A binder for the Pasteurellaceae lipoprotein HlpB faces a helical surface where leucines and valines lie among polar and charged side chains. It has to cover the greasy parts without stranding polar groups away from water. Nothing here rests on measurement: structures and binding outcomes alike are predictions.

The target sequence is: MKTLIKLGGILLLTLTALTACSDPAADLKKLQNWDKENVATQQQIQNELQQSLATLKDPKDLQPILDNYKTKVQDLVKSLDQVEIKSNEIKPLKEKSKQVFLAATEVTVDSLNTLIVSRSEESVQALKEKTQALEKSVGELSKLQSDLEQKYGEKTDAAKPAAPAQAPQADAAPAQTNPAEAEAPQAEQAPAPAVDAK

The starting minibinder, of 86 residues, is: SIPEEVKRFFLRELSKDYDDIQFEIALYLMFNLMASPEAFVEVAEELKDTKVYKRFLEKLRERAKTGSKEFAEDALEIIEKIESSN

Structure prediction before any mutation:
């Protein structure tokens, strides 16, 4: 499972966690549930942008497409903002996720404007800076998510479904719940400095 | 696989007479808008007999070298899939 951010789809907080028994674990589960409940909406936002771009002929028609995209991401972020998180340890995950969604949207919008409408040295430089900042923020989000999953994720129930992918869990694995293998499931690609190589 | 219209959009953008900066922005945008290595393979298949193909691969290799560990692994996977499908 990938981390929260992947600009190509506005990546999800996708976790397979089971019910947790503590307040921080319950708050983490709320974010996981929000993510699961909003998968289809995120895909629709992405698909609509892609379809609009594919049929774009006149550069002046780009701005309405971008405005619609931004509005839909802002609505998605607003719905995430409404998820009540009480735990001080989990609040930063929600807030960082919101920030990354918005920053990724800005980078996408600025990239499209730079390519399709007009390029200036100022716009290219601003885009490089935003992309670098975004990549750093995605890395920070990924680490935060991984750390919280290790700390509060699914660890209370040995009746895991058919996915003991780490067969090592069979030996002393519960006693050696090393955070090392919780680095997750997947590094996200968004930290990639797609633009920093310029 | 990606929608045909989206693939054509990126084929058009990558084929424009772009300087290096514009080309890198287009590639970054493609990476950010396409969520799978398979999309890159599909675009690469359409580019492979064009002048842009070498440029496309070179920029992917640069990103594999300069990216975070996670991005570098994704870029290397994409490159391997593209080259093995030739």
């Amino acid at each position: 499972m990938k981390t929260l951010i992947k600009l190509g789809g506005i990546l999800l907080l996708t976790l397979t966690a089971l019910t947790a028994c503590s307040d921080p674990a319950a708050d983490l589960k709320k974010l996981q549930n929000w993510d699961k409940e909003n998968v289809a909406t995120q895909q629709q936002i992405q698909n609509e942008l892609q379809q609009s771009l594919a049929t774009l002929k006149d550069p002046k028609d780009l701005q309405p497409i971008l405005d619609n995209y931004k509005t839909k991401v802002q609505d998605l972020v607003k719905s995430l903002d409404q998820v009540e998180i009480k735990s001080n340890e989990i609040k930063p995950l929600k807030e960082k996720s919101k920030q990354v969604f918005l920053a990724a949207t800005e980078v996408t919008v600025d990239s499209l404007n730079t390519l399709i409408v007009s390029r200036s040295e100022e716009s290219v430089q601003a885009l490089k800076e935003k992309t670098q900042a975004l990549e750093k923020s995605v890395g920070e989000l990924s680490k935060l998510q991984s750390d919280l999953e290790q700390k509060y994720g699914e660890k209370t129930d040995a009746a895991k479904p058919a996915a003991p992918a780490q067969a090592p869990q069979a030996d002393a694995a519960p006693a050696q719940t090393n955070p090392a293998e919780a680095e997750a499931p997947q590094a996200e690609q968004a930290p990639a400095p797609a633009v920093d190589a310029k | 696989s990606i929608p045909e219209e989206v693939k054509r959009f990126f084929l058009r953008e990558l084929s424009k007479d772009y300087d290096d900066i514009q080309f890198e922005i287009a590639l970054y945008l493609m990476f950010n808008l396409m969520a799978s290595p398979e999309a890159f393979v599909e675009v690469a298949e359409e580019l492979k007999d064009t002048k842009v193909y070498k440029r496309f691969l070179e920029k992917l290799r640069e990103r594999a070298k300069t990216g975070s560990k996670e991005f570098a692994e994704d870029a290397l996977e994409i490159i391997e899939k593209i080259e093995s499908s030739n």

Each mutant is made from the best binder so far, called the parent sequence.

## Mutant 1

Q: Do Pro3 to Val, Asp19 to Glu and Asn32 to Leu damage binding?

A: They do; predicted binding suffers greatly. In the parent, Asp19 forms a salt bridge with target Arg119, Asn32 rests on target Leu7, and Pro3 grazes target Gln51. The mutant cannot be placed reliably, so contacts do not reveal the cause.

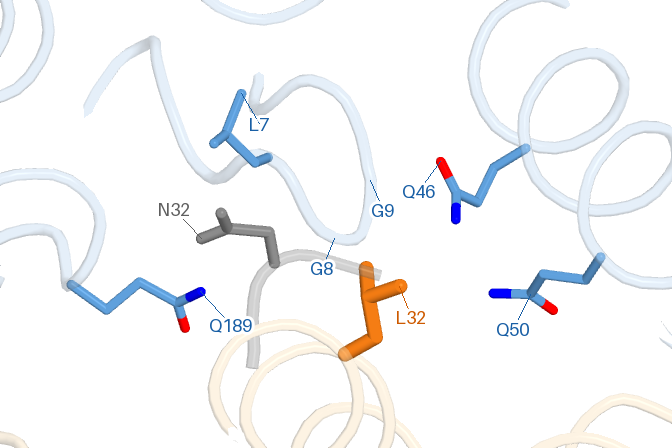
Asn32 to Leu is overlaid on the parent's pose, with the old side chain gray, the new one orange, and target residues including Leu7 and Gln46 blue. These views use one predicted model apiece and draw its polar contacts as dashes; the discussion ignores those that don't recur across predictions.

## Mutant 2

Q: What is the consequence of Glu5 to Leu, Ile21 to Glu and Tyr28 to Leu?

A: Predicted binding is enhanced, and this becomes the parent sequence. In a different pose, Glu21 trades isoleucine's packing on target Val124 for salt bridges with target Arg119 and Lys128. Leu5 settles against target Gln51 and Ala54, and Leu28 adds target Leu127. Both charge pairing and packing may contribute.

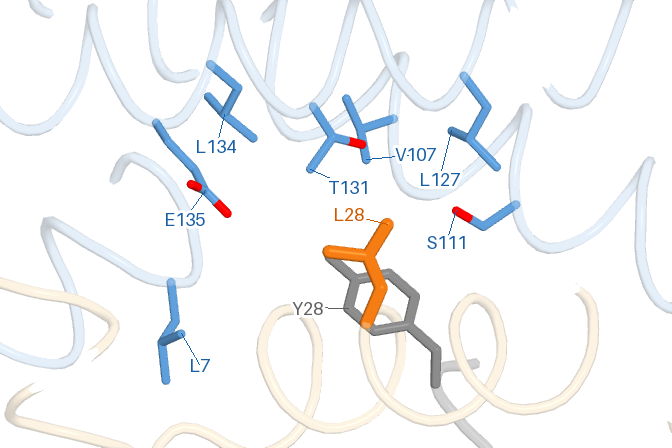
Tyr28 to Leu is shown with target Val107, Leu127 and Thr131.

## Mutant 3

Q: Does a mutant with Lys16 to Trp, Asn32 to Trp and Arg63 to Ser outperform the parent?

A: No, it is predicted to underperform badly, and no dependable complex emerges. Serine cannot keep Arg63's salt bridge to target Glu135, and the bulky tryptophans may add to the cost.

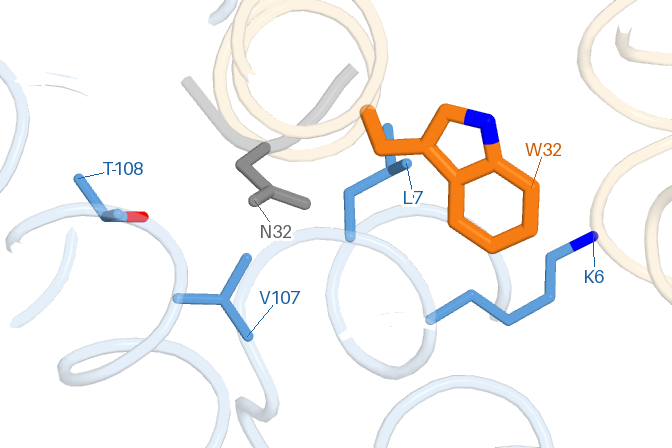
Asn32 to Trp is overlaid on the parent's pose, with target Val107 and Thr108.

## Mutant 4

Q: Would a mutant with only Asn32 to Leu outcompete the parent?

A: Plausibly yes; predicted binding improves, and the mutation is kept. Asparagine only skims target Val107 and Thr108, whereas leucine packs against both, probably because it suits their methyl groups. The binder shifts, and its Arg12 loses hydrogen bonds to the target backbone. Mutant 1 therefore likely suffers from its other mutations or its different parent.

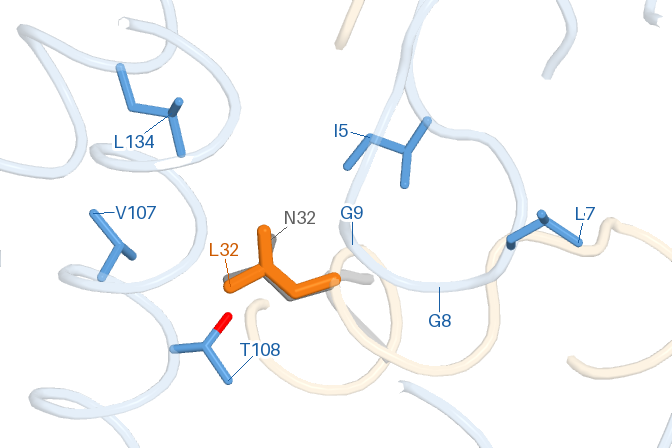
Asn32 to Leu is shown with target Val107, Thr108 and Leu134.

## Mutant 5

Q: What happens with Leu33 to Phe, Ala35 to Asp and Glu73 to Ile?

A: Predicted binding stays about level, and the parent is retained. In a different pose, Phe33 lies against target Leu49, Gln50, Leu53 and Thr108 but lacks leucine's backbone hydrogen bond to Gln50. Asp35 loses alanine's contact with target Lys6, while position 73 stays uninvolved. Gains and losses may cancel.

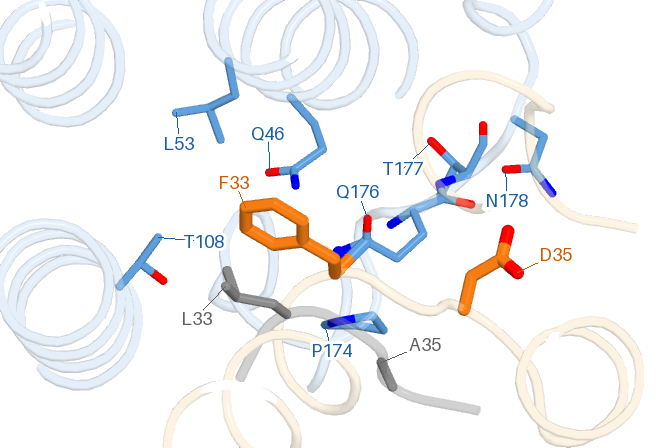
Leu33 to Phe and Ala35 to Asp appear with target Gln46, Leu53 and Thr108.

## Mutant 6

Q: Plainly, do Gln22 to Ile, Leu28 to Tyr and Met34 to Leu help or harm?

A: They help predicted binding, and all carry forward. Ile22 keeps contact with target Arg119 and adds target Val124, a natural nonpolar partner. The restored Tyr28 reaches target Glu135, while position 34 still only brushes target Gln50. The pose shifts and binder Asp19 and Glu21 lose their salt bridges to target Arg119, suggesting these are dispensable.

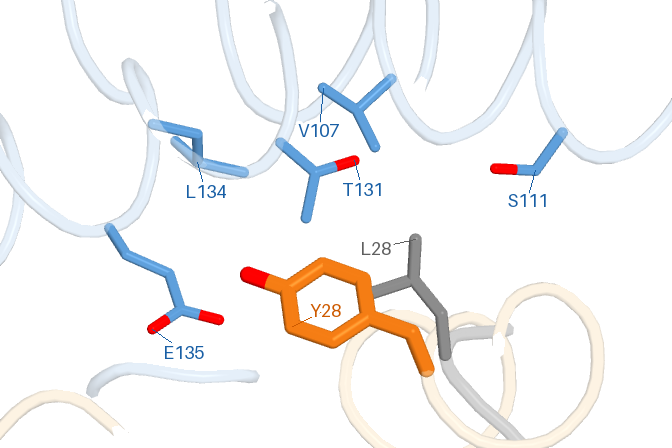
Leu28 to Tyr is shown with target Val107, Thr131 and Glu135.

## Mutant 7

Q: Do Glu13 to Pro, Glu21 to Phe and Glu70 to Arg damage binding?

A: Yes, modelled binding suffers severely. The binder sits differently: Phe21 gains packing but forfeits the salt bridge to target Lys128, and Arg70 loses glutamate's hold on target Val138 and Ser142. Proline may also disturb the binder's first helix.

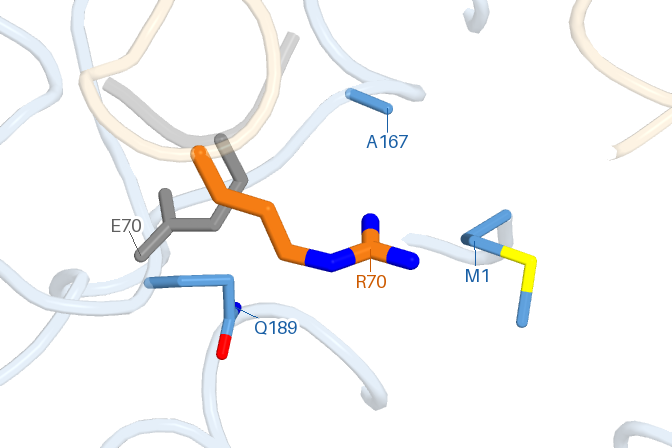
Glu70 to Arg is shown with target Met1, Ala167 and Gln189, the parent laid onto the new pose.

## Mutant 8

Q: What follows from Glu21 to Gln, Leu32 to Trp and Pro37 to Ala?

A: Predicted binding is sharply reduced. Neutral Gln21 loses the salt bridge to target Lys128. Trp32 leaves target Val107 and Thr108 for Leu134, perhaps being too large for leucine's place. Position 37 makes no lasting contact either way.

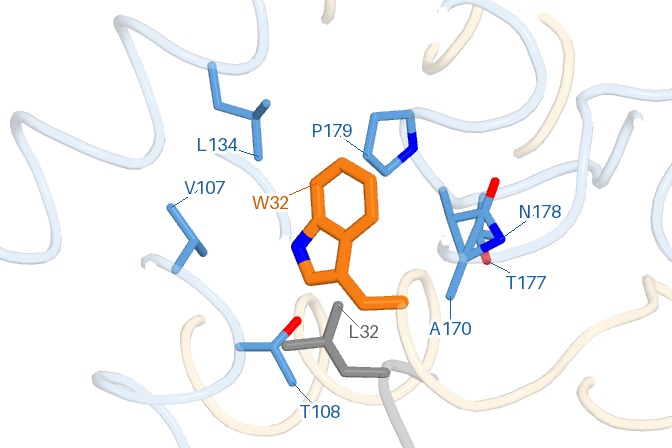
Leu32 to Trp is shown with target Val107, Thr108 and Leu134.

## Mutant 9

Q: Do Leu32 to His, Ser36 to Ile and Glu77 to Asp improve on the parent?

A: No, predicted binding falls far short, with no trustworthy pose. Of the replaced residues, only Leu32 steadily touches the target, so putting polar histidine beside target Val107 is a likely cause, though untested alone.

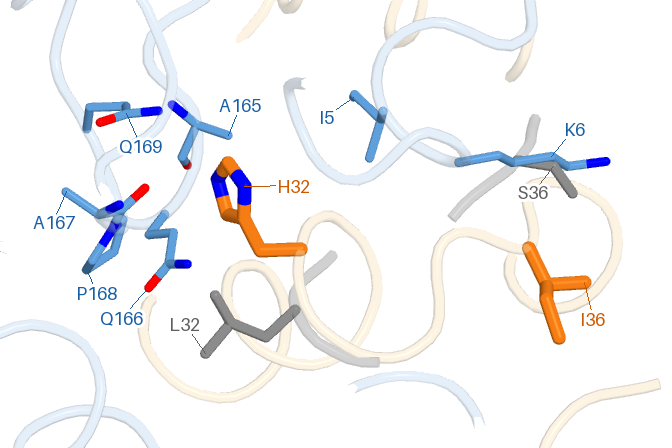
Leu32 to His and Ser36 to Ile appear with target Ile5 and Lys6.

## Mutant 10

Q: Would a mutant with Val6 to His, Phe9 to His and Pro37 to Gln outcompete the parent?

A: No, it is expected to lose. His6 gains a hydrogen bond to target Gln50, but His9 gives up most of phenylalanine's packing on target Leu53 and Ile116, which may matter more. Gln37 stays unengaged, and binder Leu32 loses its backbone hydrogen bond to target Gln46.

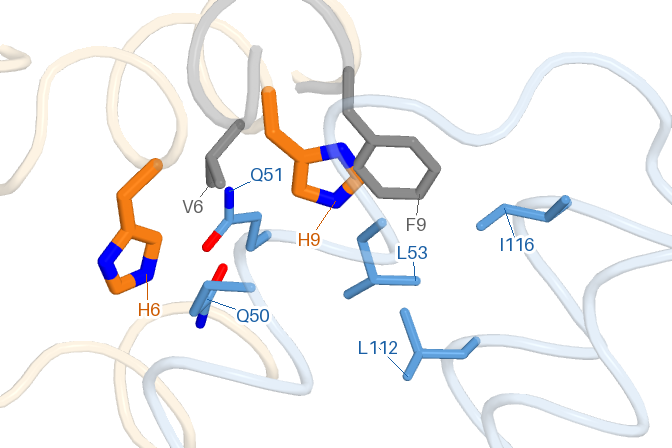
Val6 to His and Phe9 to His appear with target Gln50, Leu53 and Ile116.

## Mutant 11

Q: What happens on introducing Phe9 to Ala, Ile25 to Gly and Leu33 to Phe?

A: Predicted binding drops steeply, leaving no reliable placement. Alanine removes the Phe9 ring, and glycine removes the side chain covering target Ser111, Leu115 and Leu127. These losses seem likelier causes than Phe33, which mutant 5 tolerates.

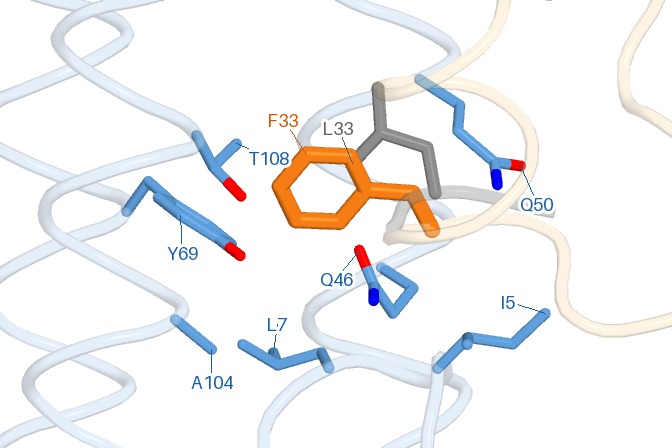
Leu33 to Phe is overlaid on the parent's pose, with target Gln50 and Thr108.

## Mutant 12

Q: Do Arg12 to Tyr, Ala26 to Asp and Phe31 to Leu help or harm?

A: They do great harm to predicted binding, and the pose becomes uncertain. Arg12 and Phe31 have little target contact in the parent, but Ala26 lies against target Leu115, where burying a charge could be costly.

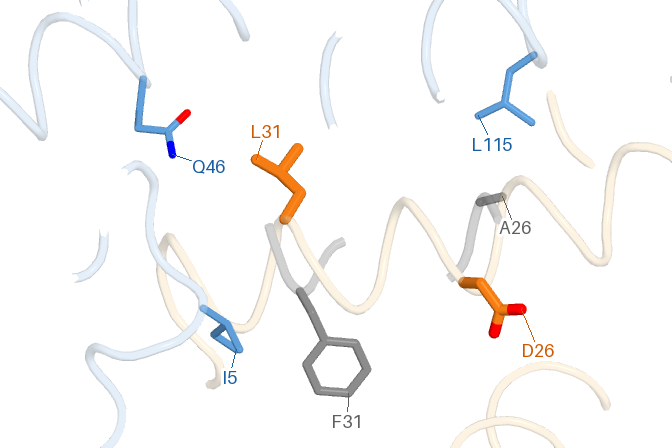
Phe31 to Leu and Ala26 to Asp are overlaid on the parent's pose, with target Ile5, Gln46 and Leu115.

## Mutant 13

Q: Do Leu5 to Asp, Leu47 to Phe and Ser68 to Gly damage binding?

A: They don't; predicted binding improves, giving a new parent sequence. Asp5 still meets target Ala54, Phe47 has no stable target contact, and Gly68 keeps only the backbone hydrogen bond to target Glu135. These contacts do not explain the gain, though a shift also packs binder Val6 against target Gln51 and binder Glu21 against target Lys128.

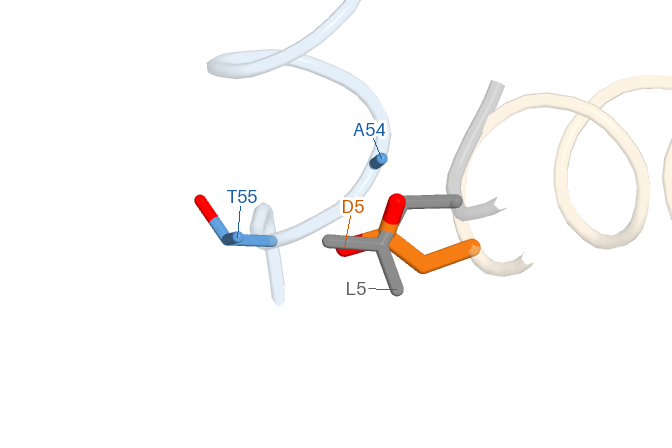
Leu5 to Asp is shown with target Ala54 and Thr55.

## Mutant 14

Q: What is the effect of Phe9 to Val, Glu21 to Lys and Glu70 to Lys?

A: Computed binding is greatly reduced. The smaller Val9 no longer reaches target Leu53, and Lys70 lets go of target Val138 and Ser142. Lys21 loses the salt bridge to target Lys128 and may repel it.

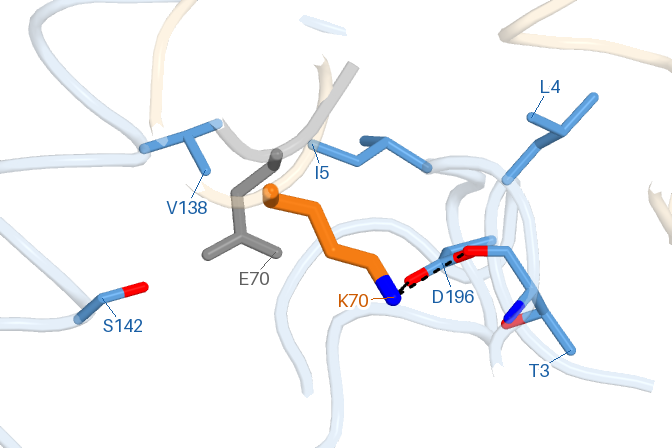
Glu70 to Lys is shown with target Val138 and Ser142.

## Mutant 15

Q: Does a mutant with Val6 to Asn, Ile22 to Tyr and Leu33 to Tyr outperform the parent?

A: No, it is predicted to do far worse, with no credible complex. The replaced residues touch target Gln50, Val124 and Leu49 respectively, among others. Added bulk or polarity may spoil those fits.

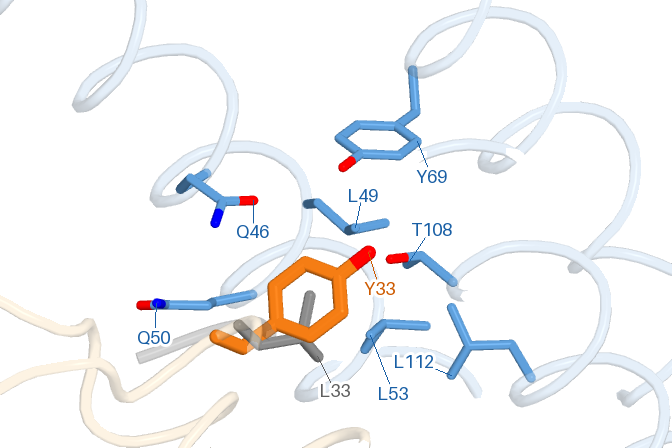
Leu33 to Tyr is overlaid on the parent's pose, with target Leu49, Gln50 and Leu53.

## Mutant 16

Q: Would a mutant with Phe31 to Met, Leu33 to Phe and Ala35 to Leu outcompete the parent?

A: No, it is expected to lose heavily. All three gain contacts: Met31 with target Ile5, Phe33 with target Leu53 and Thr108, and Leu35 with target Lys6 and Gln43. The pose shifts, however, costing binder Val6 and Glu21 some packing and Leu32 its hydrogen bond to target Gln46. This may explain only part of the drop.

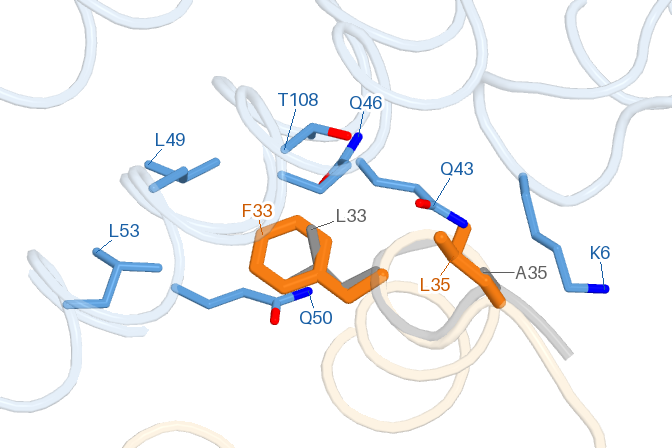
Leu33 to Phe and Ala35 to Leu appear with target Lys6, Gln43 and Leu53, the parent laid onto the new pose.

## The best design and what the target wants

Mutant 13 is the best overall, predicted to bind far better than the start, with a confidently modelled interface.

Its sequence is: SIPEDVKRFFLRELSKDYDDEIFEIALYLMFLLLASPEAFVEVAEEFKDTKVYKRFLEKLRERAKTGGKEFAEDALEIIEKIESSN

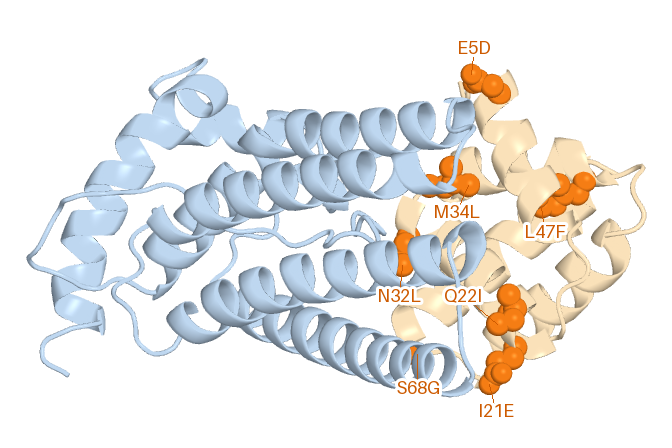
The final complex shows the target in pale blue and the binder in pale orange, with side chains that differ from the start as orange spheres.

The predictions favor a largely nonpolar face on the binder's second helix: Ile22 on target Val124, Ile25 and a small Ala26 on target Leu115, Tyr28 on target Val107, Leu29 on target Leu112, and Leu33 on target Leu49. Leu32, against target Val107 and Thr108, is the only gain isolated by a single mutation. From the first helix, Val6 meets target Gln50 and Gln51, and aromatic Phe9 covers target Leu53 and Ile116.

Around this core, they favor an acidic Glu21 for target Lys128, a basic Arg63 for target Glu135, and Glu70 hydrogen-bonded to target Ser142.

Judging from combined mutations, the predictions favor avoiding the loss or reversal of those charges, smaller residues at binder positions 9 and 25, a charge at 26, and tryptophan or histidine at 32. Aromatic bulk at 33 brings no predicted benefit in the combinations tried, even when it touches more of the target.